# Changing a nanobody against a trigger factor C-terminal domain-containing protein

Target, a trigger factor C-terminal domain-containing protein from the Parcubacteria group: MAEFKIEEPKFNPQQIEEISQRAQELIGNTVESPQKREVLKEVIREKIQTAYLPKVNPQQQEEEIPAKFSQIKNLPEEKKVDALVKIAIQDSIADAVKNAQKLGPYYIDALHDALVDEFLNILIQQKKI

Starting nanobody, numbered sequentially along its chain: QVQLVESGGGLVQPGGSLRLSCAASGFTSSISLMGWYRQAPGKQRELVARFLLFFFANYADSVKGRFTISGDNAKNTVYLQMNSLKPEDTAVYYCNADSLVSPDSDEYYDYWGQGTQVTVSS

A model of the two together, with the target as the first chain:
């Protein structure tokens, strides 16, 4: 049964295509049939790693405040990951990671775990994995 | 003014079904997370199901396979279909709506309904 019958949510289409192409490369380059979820774990890890690269200037780290950070910081703890996922899906994983870095390492791990499931659902729905 | 109105609660026998509705009014288009929580007497309120961006559904382990959250974004309404109900599901069920983050506003919206009673008893 369709649980959601209205307009498609707004997704970043360039990001979806990048993730899909990378996932297909990993699937197509293996002689075994890897689990789709495990492939996506690696793809999301790569995207997060790229956005999480340490800055060489400590001053830049302290002065850089992501645009939506104050809104996220003021959310109840149990909803902060939901907000990060919303940013990742609608804007970019890089924007979500910048916010998660300021919140702390727990939120990087929580974001990774959530995005694997969420992007898997998107790719399956769009028949791109 | 923003309002969340739950409906569909009631008394049902074990194994029965109920469908809860939560209609939101007075909102702008900024609501990103809607969900159902429940609170049994003497217990803390717990998450039952959440619906992020009217697309991503997640469930408490105790209701997976039995409960289904869905929505109608055009009507700003979410539903909770509850099947195979057990006495342990007896609680007041609350709807929650949350804006999370907004590109155009610093305002944060976290709203709760008044609750609807679900009682599962022979």
């Amino acid at each position: 049964m369709a649980e959601f019958k209205i307009e498609e949510p707004k997704f970043n289409p360039q990001q979806i295509e990048e993730i899909s192409q990378r996932a297909q490369e990993l699937i197509g380059n293996t002689v075994e049939s890897p689990q789709k979820r495990e492939v996506l774990k690696e793809v999301i890890r790569e995207k997060i790693q790229t956005a999480y690269l340490p800055k060489v200037n400590p001053q830049q780290q302290e002065e850089e405040i992501p645009a939506k950070f104050s809104q996220i910081k003021n959310l109840p703890e149990e909803k902060k990951v939901d907000a990060l996922v919303k940013i990742a899906i609608q804007d970019s994983i890089a924007d979500a990671v910048k916010n998660a870095q300021k919140l702390g390492p727990y939120y990087i791990d929580a974001l990774h775990d959530a995005l694997v499931d969420e992007f898997l659902n998107i790719l399956i729905q769009q028949k791109k994995i | 003014q923003v309002q969340l109105v739950e409906s569909g609660g009631g008394l049902v026998q074990p194994g029965g079904s109920l469908r809860l509705s939560c209609a939101a009014s007075g909102f702008t288009s900024s609501i990103s997370l809607m969900g159902w929580y429940r609170q049994a007497p003497g217990k803390q309120r717990e998450l039952v199901a959440r619906f992020l961006l009217f697309f991503f559904a997640n469930y408490a382990d105790s209701v997976k396979g039995r409960f289904t959250i869905s929505g109608d974004n055009a009507k700003n309404t979410v539903y909770l279909q509850m099947n195979s109900l057990k006495p342990e599901d007896t609680a007041v069920y609350y709807c929650n709506a949350d804006s999370l983050v907004s590109p155009d506003s610093d305002e944060y919206y976290d709203y709760w309904g008044q609750g609807t009673q679900v009682t599962v008893s022979s």

All structures and outcomes here are computed, not measured.

## Trial 1: L53Y/F54R

In the binder's CDR2, L53 rests against target K86, I89 and Q90, and F54 against target I6. Would L53Y/F54R strengthen binding?

Result: No, predicted binding weakens. Y53 hydrogen-bonds to target Q90 but leaves K86 and I89, R54 forms a salt bridge with target E8, and the pose shifts. The new polar contacts may not repay the lost packing.

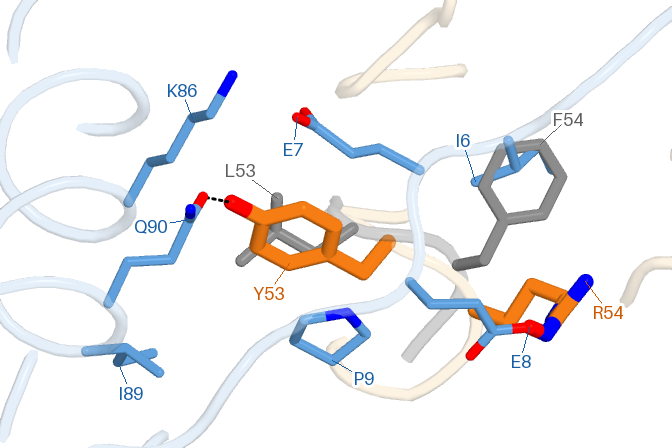
L53Y/F54R near target I6, E8 and Q90, with old side chains gray, new ones orange and target residues blue. Dashes in these pictures mark polar contacts in a single prediction; a bond that most other predictions lack is treated as absent in the text.

## Trial 2: F56M/D110N

The binder's F56 (CDR2) touches target I89, E118 and I122, while D110 (CDR3) pairs with target K79. Which way does F56M/D110N shift affinity?

Result: Neither way; predicted affinity is about the same. M56 loses target I122, and N110 holds target K79 through a hydrogen bond instead of a salt bridge. New CDR1 hydrogen bonds to target E7 may compensate.

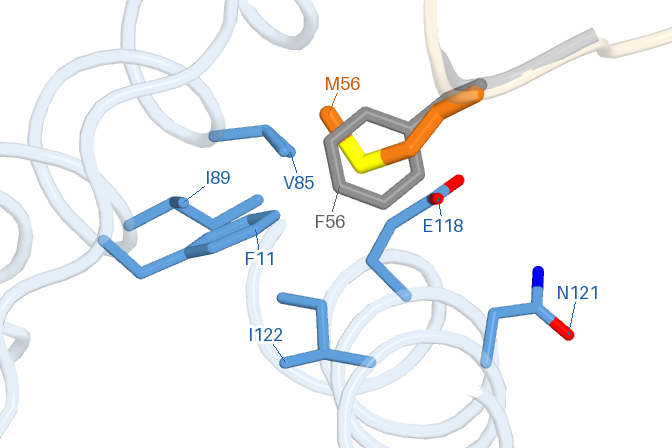
F56M near target I89, E118 and I122.

## Trial 3: V101L

V101 in the binder's CDR3 touches target K68, Q71 and K86, and its backbone hydrogen-bonds to K86. Is V101L a favourable change?

Result: It is predicted to be neutral. The longer leucine reaches target I72, A83 and I87, but the pose shifts and that hydrogen bond goes, perhaps cancelling the gain.

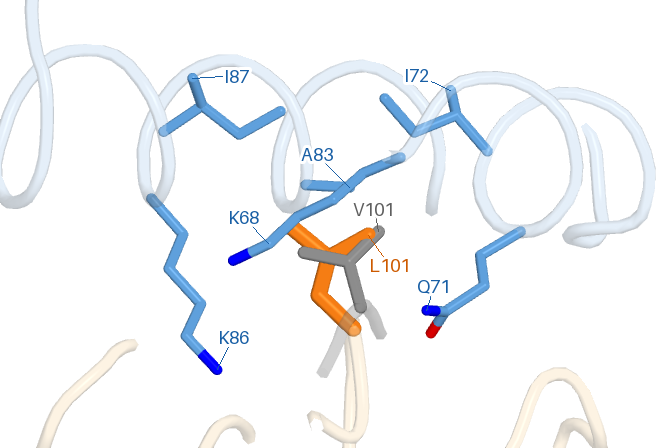
V101L near target I72, K86 and I87.

## Trial 4: F54I/Y108W

The binder's F54 lies against target I6, and Y108 (CDR3) against target L75. How does F54I/Y108W affect the bound state?

Result: Its modelled stability is essentially unaltered, so the starting design remains the current lead. Both contacts survive, with I54 adding target E8 and W108 adding target P76. This extra surface apparently offers little.

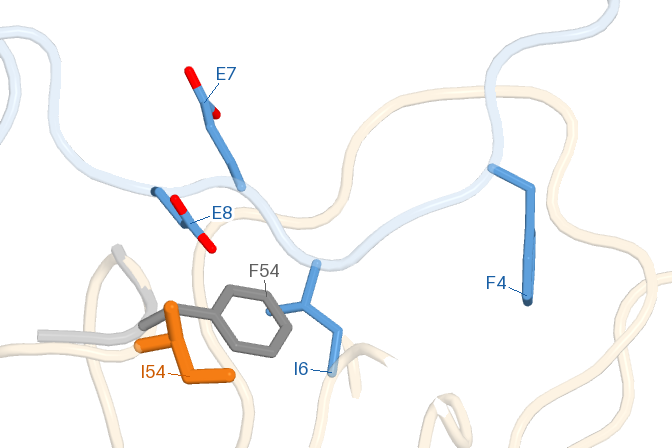
F54I near target I6 and E8.

## Trial 5: F54N/D110E

The binder's F54 covers target I6, and D110 forms a salt bridge with target K79. If the current lead acquires F54N/D110E, where does binding move?

Result: Upward, in the prediction, and both changes carry forward. N54 and E110 keep those contacts, while binder I31 gains backbone hydrogen bonds with target K5 and E7. A smaller residue at 54 or a longer acid at 110 may improve the fit, but neither is tested alone.

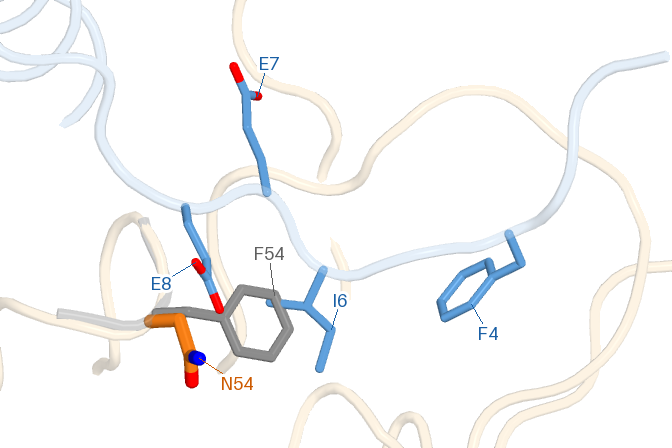
F54N near target I6 and E7.

## Trial 6: F55Y/N58R

In the binder's CDR2, F55 meets target P9, F11 and Q125, while N58 grazes target E118. Would F55Y/N58R strengthen binding?

Result: Yes, predicted binding strengthens, and both changes are kept. Y55 keeps an aromatic ring against target P9 and F11 and trades Q125 for I122. R58 has no stable partner, so the contacts do not clearly explain the gain.

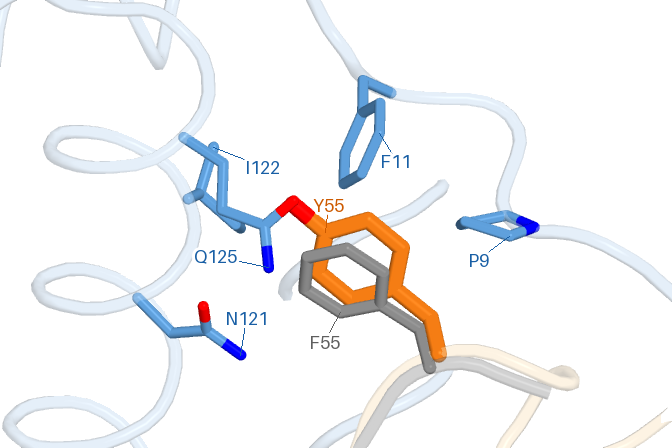
F55Y near target P9, F11 and I122.

## Trial 7: Y55F/V101L

The binder's Y55 touches target P9, F11 and I122, and V101 touches target K68, Q71, I72 and K86. Which way does Y55F/V101L shift affinity?

Result: Downward; predicted affinity drops, although F55 adds target N121 and Q125, and L101 adds target A83 and I87. V101L alone is neutral in the starting design, which tentatively points to the lost tyrosine hydroxyl.

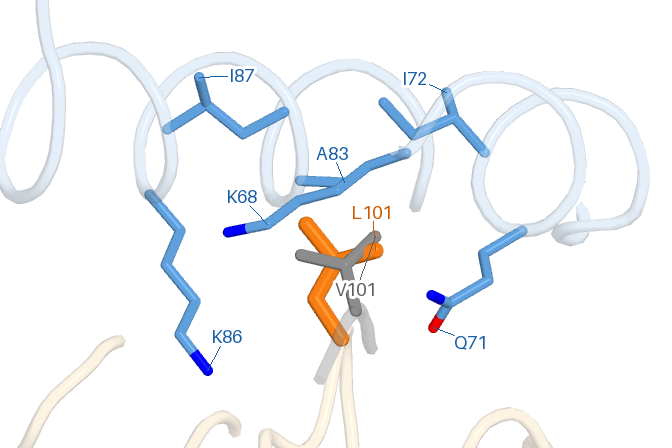
V101L near target Q71, A83 and I87.

## Trial 8: N54I/P103Q

The binder's N54 contacts target I6, while P103 (CDR3) only brushes target K68. Is N54I/P103Q favourable?

Result: It is neutral in the prediction and is not kept. I54 adds target E8, and Q103 stays peripheral. Position 54 seems not to depend on asparagine's polar amide.

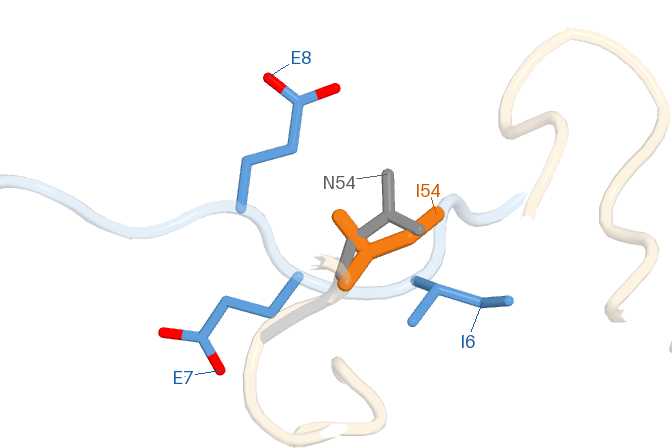
N54I near target I6 and E8.

## Trial 9: S29W

S29 in the binder's CDR1 makes only glancing contact with target K5. How does S29W affect the bound state?

Result: Its computed stability hardly moves, and serine stays. W29 merely skims target F4, so the large ring probably buries too little surface to help.

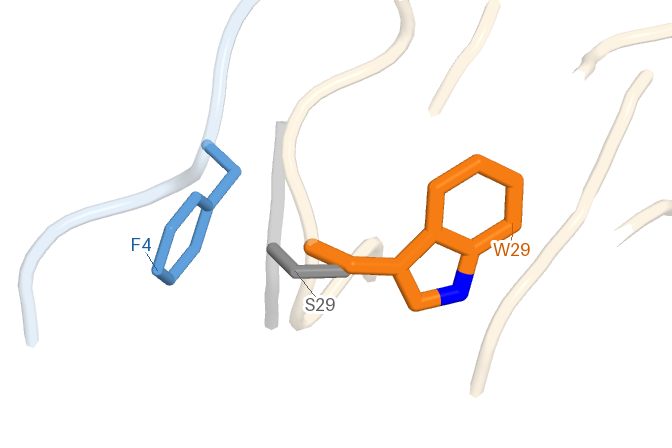
S29W near target F4.

## Trial 10: L100Y/V101D

In the binder's CDR3, L100 sits against target L75 and D82, and V101 against target K68, Q71, I72 and K86. If the current lead acquires L100Y/V101D, where does binding move?

Result: Sharply downward, in the prediction. No reliable pose emerges, so the new contacts are unknown. Tyrosine may be too bulky, or burying aspartate may be costly despite the nearby lysines.

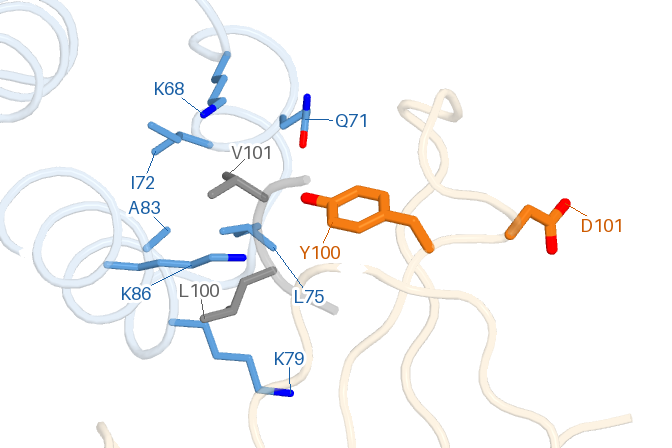
L100Y/V101D laid onto the earlier design's pose, near target I72, L75 and K86.

## Trial 11: Y108R

The binder's Y108 leans on target L75. Would Y108R strengthen binding?

Result: Yes, predicted binding strengthens, and R108 joins the current lead. It still touches target L75, plausibly through its hydrocarbon stem, and binder L52 gains contact with target D82. Yet its positive charge lies near target K79, so the local contacts leave the gain unexplained.

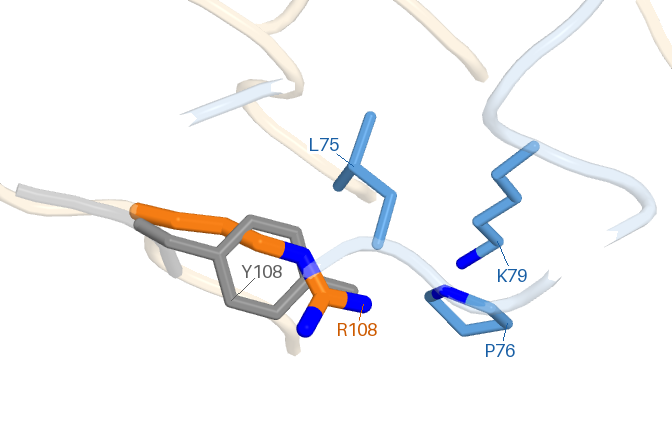
Y108R near target L75, P76 and K79.

## Trial 12: I31Q/Y55I

The binder's I31 (CDR1) touches target F4 and pairs with the backbone of K5 and E7. Binder Y55 rests on target P9 and F11. Which way does I31Q/Y55I shift affinity?

Result: Downward; predicted affinity falls steeply. The pose shifts, Q31 hydrogen-bonds to target E8, K10, K86 and Q90 instead, and I55 loses target F11. Disrupted backbone pairing, the missing ring or both may be responsible.

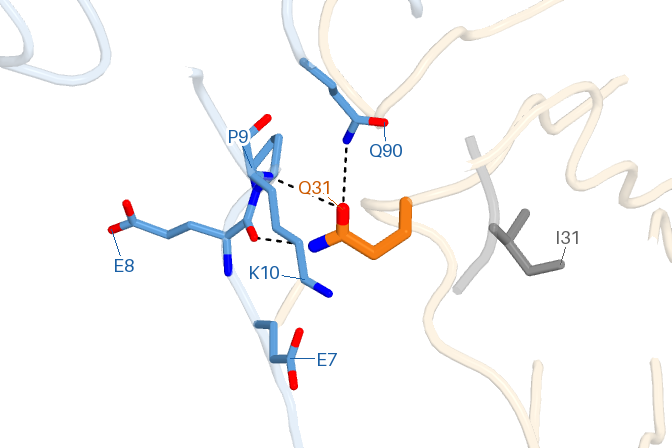
I31Q near target E8, K10 and Q90, with the old binder laid onto the new pose.

## Trial 13: F56Y/R58Y

The binder's F56 nestles against target I89, E118 and I122, while R58 has no lasting contact. Is F56Y/R58Y favourable?

Result: No, it is predicted to be strongly unfavourable. Y56 keeps only target E118, and Y58 finds no partner. A hydroxyl may be unwelcome beside the two isoleucines, though removing the arginine's charge could also matter.

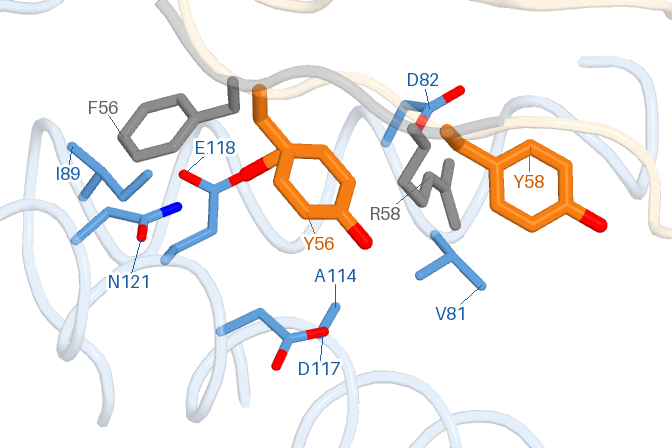
F56Y/R58Y near target I89, D117 and E118.

## Trial 14: L52W

L52 in the binder's CDR2 fits against target D82 and V85. How does L52W affect the bound state?

Result: The modelled complex is greatly destabilised. W52 meets target P9 and K86 instead, and binder I31 loses its backbone bond to target K5. Tryptophan is probably too large for leucine's place against the helix.

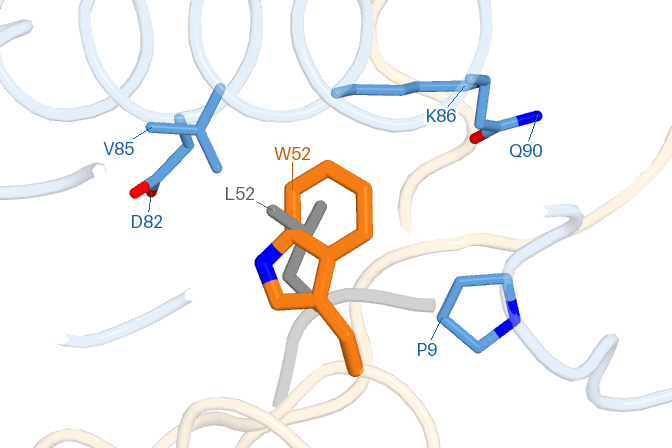
L52W near target P9, D82, V85 and K86.

## Trial 15: R50S/D98N

The binder's R50 (CDR2) and D98 (CDR3) form salt bridges with target D82 and K79, respectively. If the current lead acquires R50S/D98N, where does binding move?

Result: Downward, in the prediction. S50 makes no steady contact, and N98 touches target K79 without a charge to pair with it. Losing one or both bridges is the likely cost.

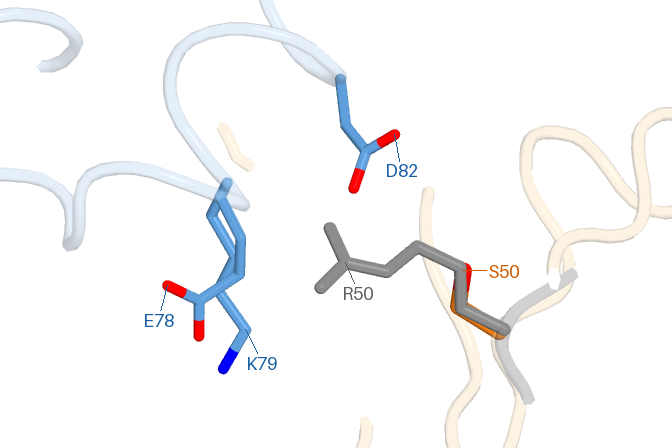
R50S near target E78, K79 and D82.

## Trial 16: S29W/L53T

The binder's S29 scarcely reaches target K5, whereas L53 sits among target E7, P9, K86 and Q90. Would S29W/L53T strengthen binding?

Result: No, predicted binding is far weaker, with no trustworthy pose to inspect. S29W alone is neutral in an earlier lead, so suspicion falls on L53T. Short, polar threonine may fail to fill the space between the target's loop and helix.

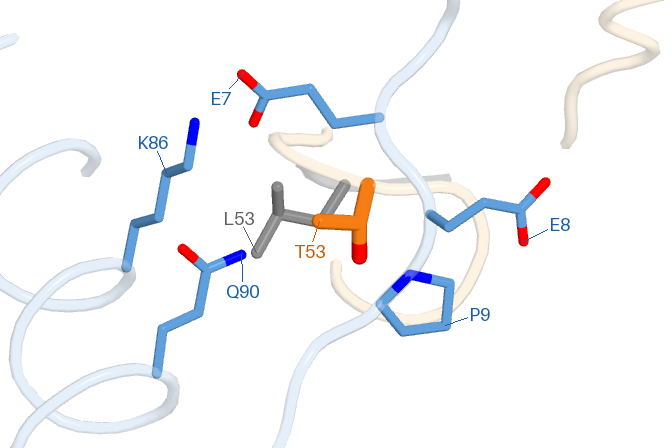
L53T near target E7, P9, K86 and Q90.

## What does this target want from a binder?

The best design carries F54N/F55Y/N58R/Y108R/D110E and is predicted to bind far better than the starting nanobody.

Final sequence: QVQLVESGGGLVQPGGSLRLSCAASGFTSSISLMGWYRQAPGKQRELVARFLLNYFARYADSVKGRFTISGDNAKNTVYLQMNSLKPEDTAVYYCNADSLVSPDSDERYEYWGQGTQVTVSS

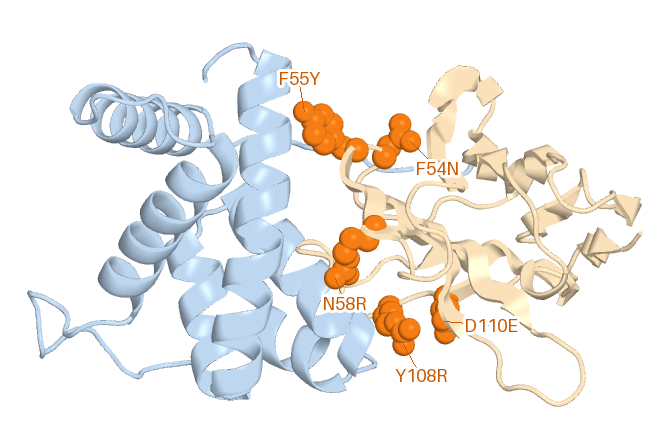
The final complex, with the target pale blue, the binder pale orange and side chains that differ from the start as orange spheres.

The predictions favour closely fitted nonpolar side chains along the target's helices: leucines at binder positions 52, 53 and 100, and valine at 101, where leucine alone is neutral. They also favour binder Y55 against target P9 and F11, and binder F56 against target I89 and I122.

Around this core, they favour backbone pairing of binder I31 with target K5 and E7, a positive residue at binder 50 facing target D82, and acids at binder 98 and 110 facing target K79. Arginine at binder 108 is the only change predicted to help when tested alone, while positions 29, 54 and 103 appear more tolerant.

The predictions argue against bulk at binder 52 and, less certainly because the changes come in pairs, against polar replacements at 31, 53, 56, 100 and 101 or removing the salt bridges at 50 and 98 together. Extra contacts alone are a poor guide to predicted affinity.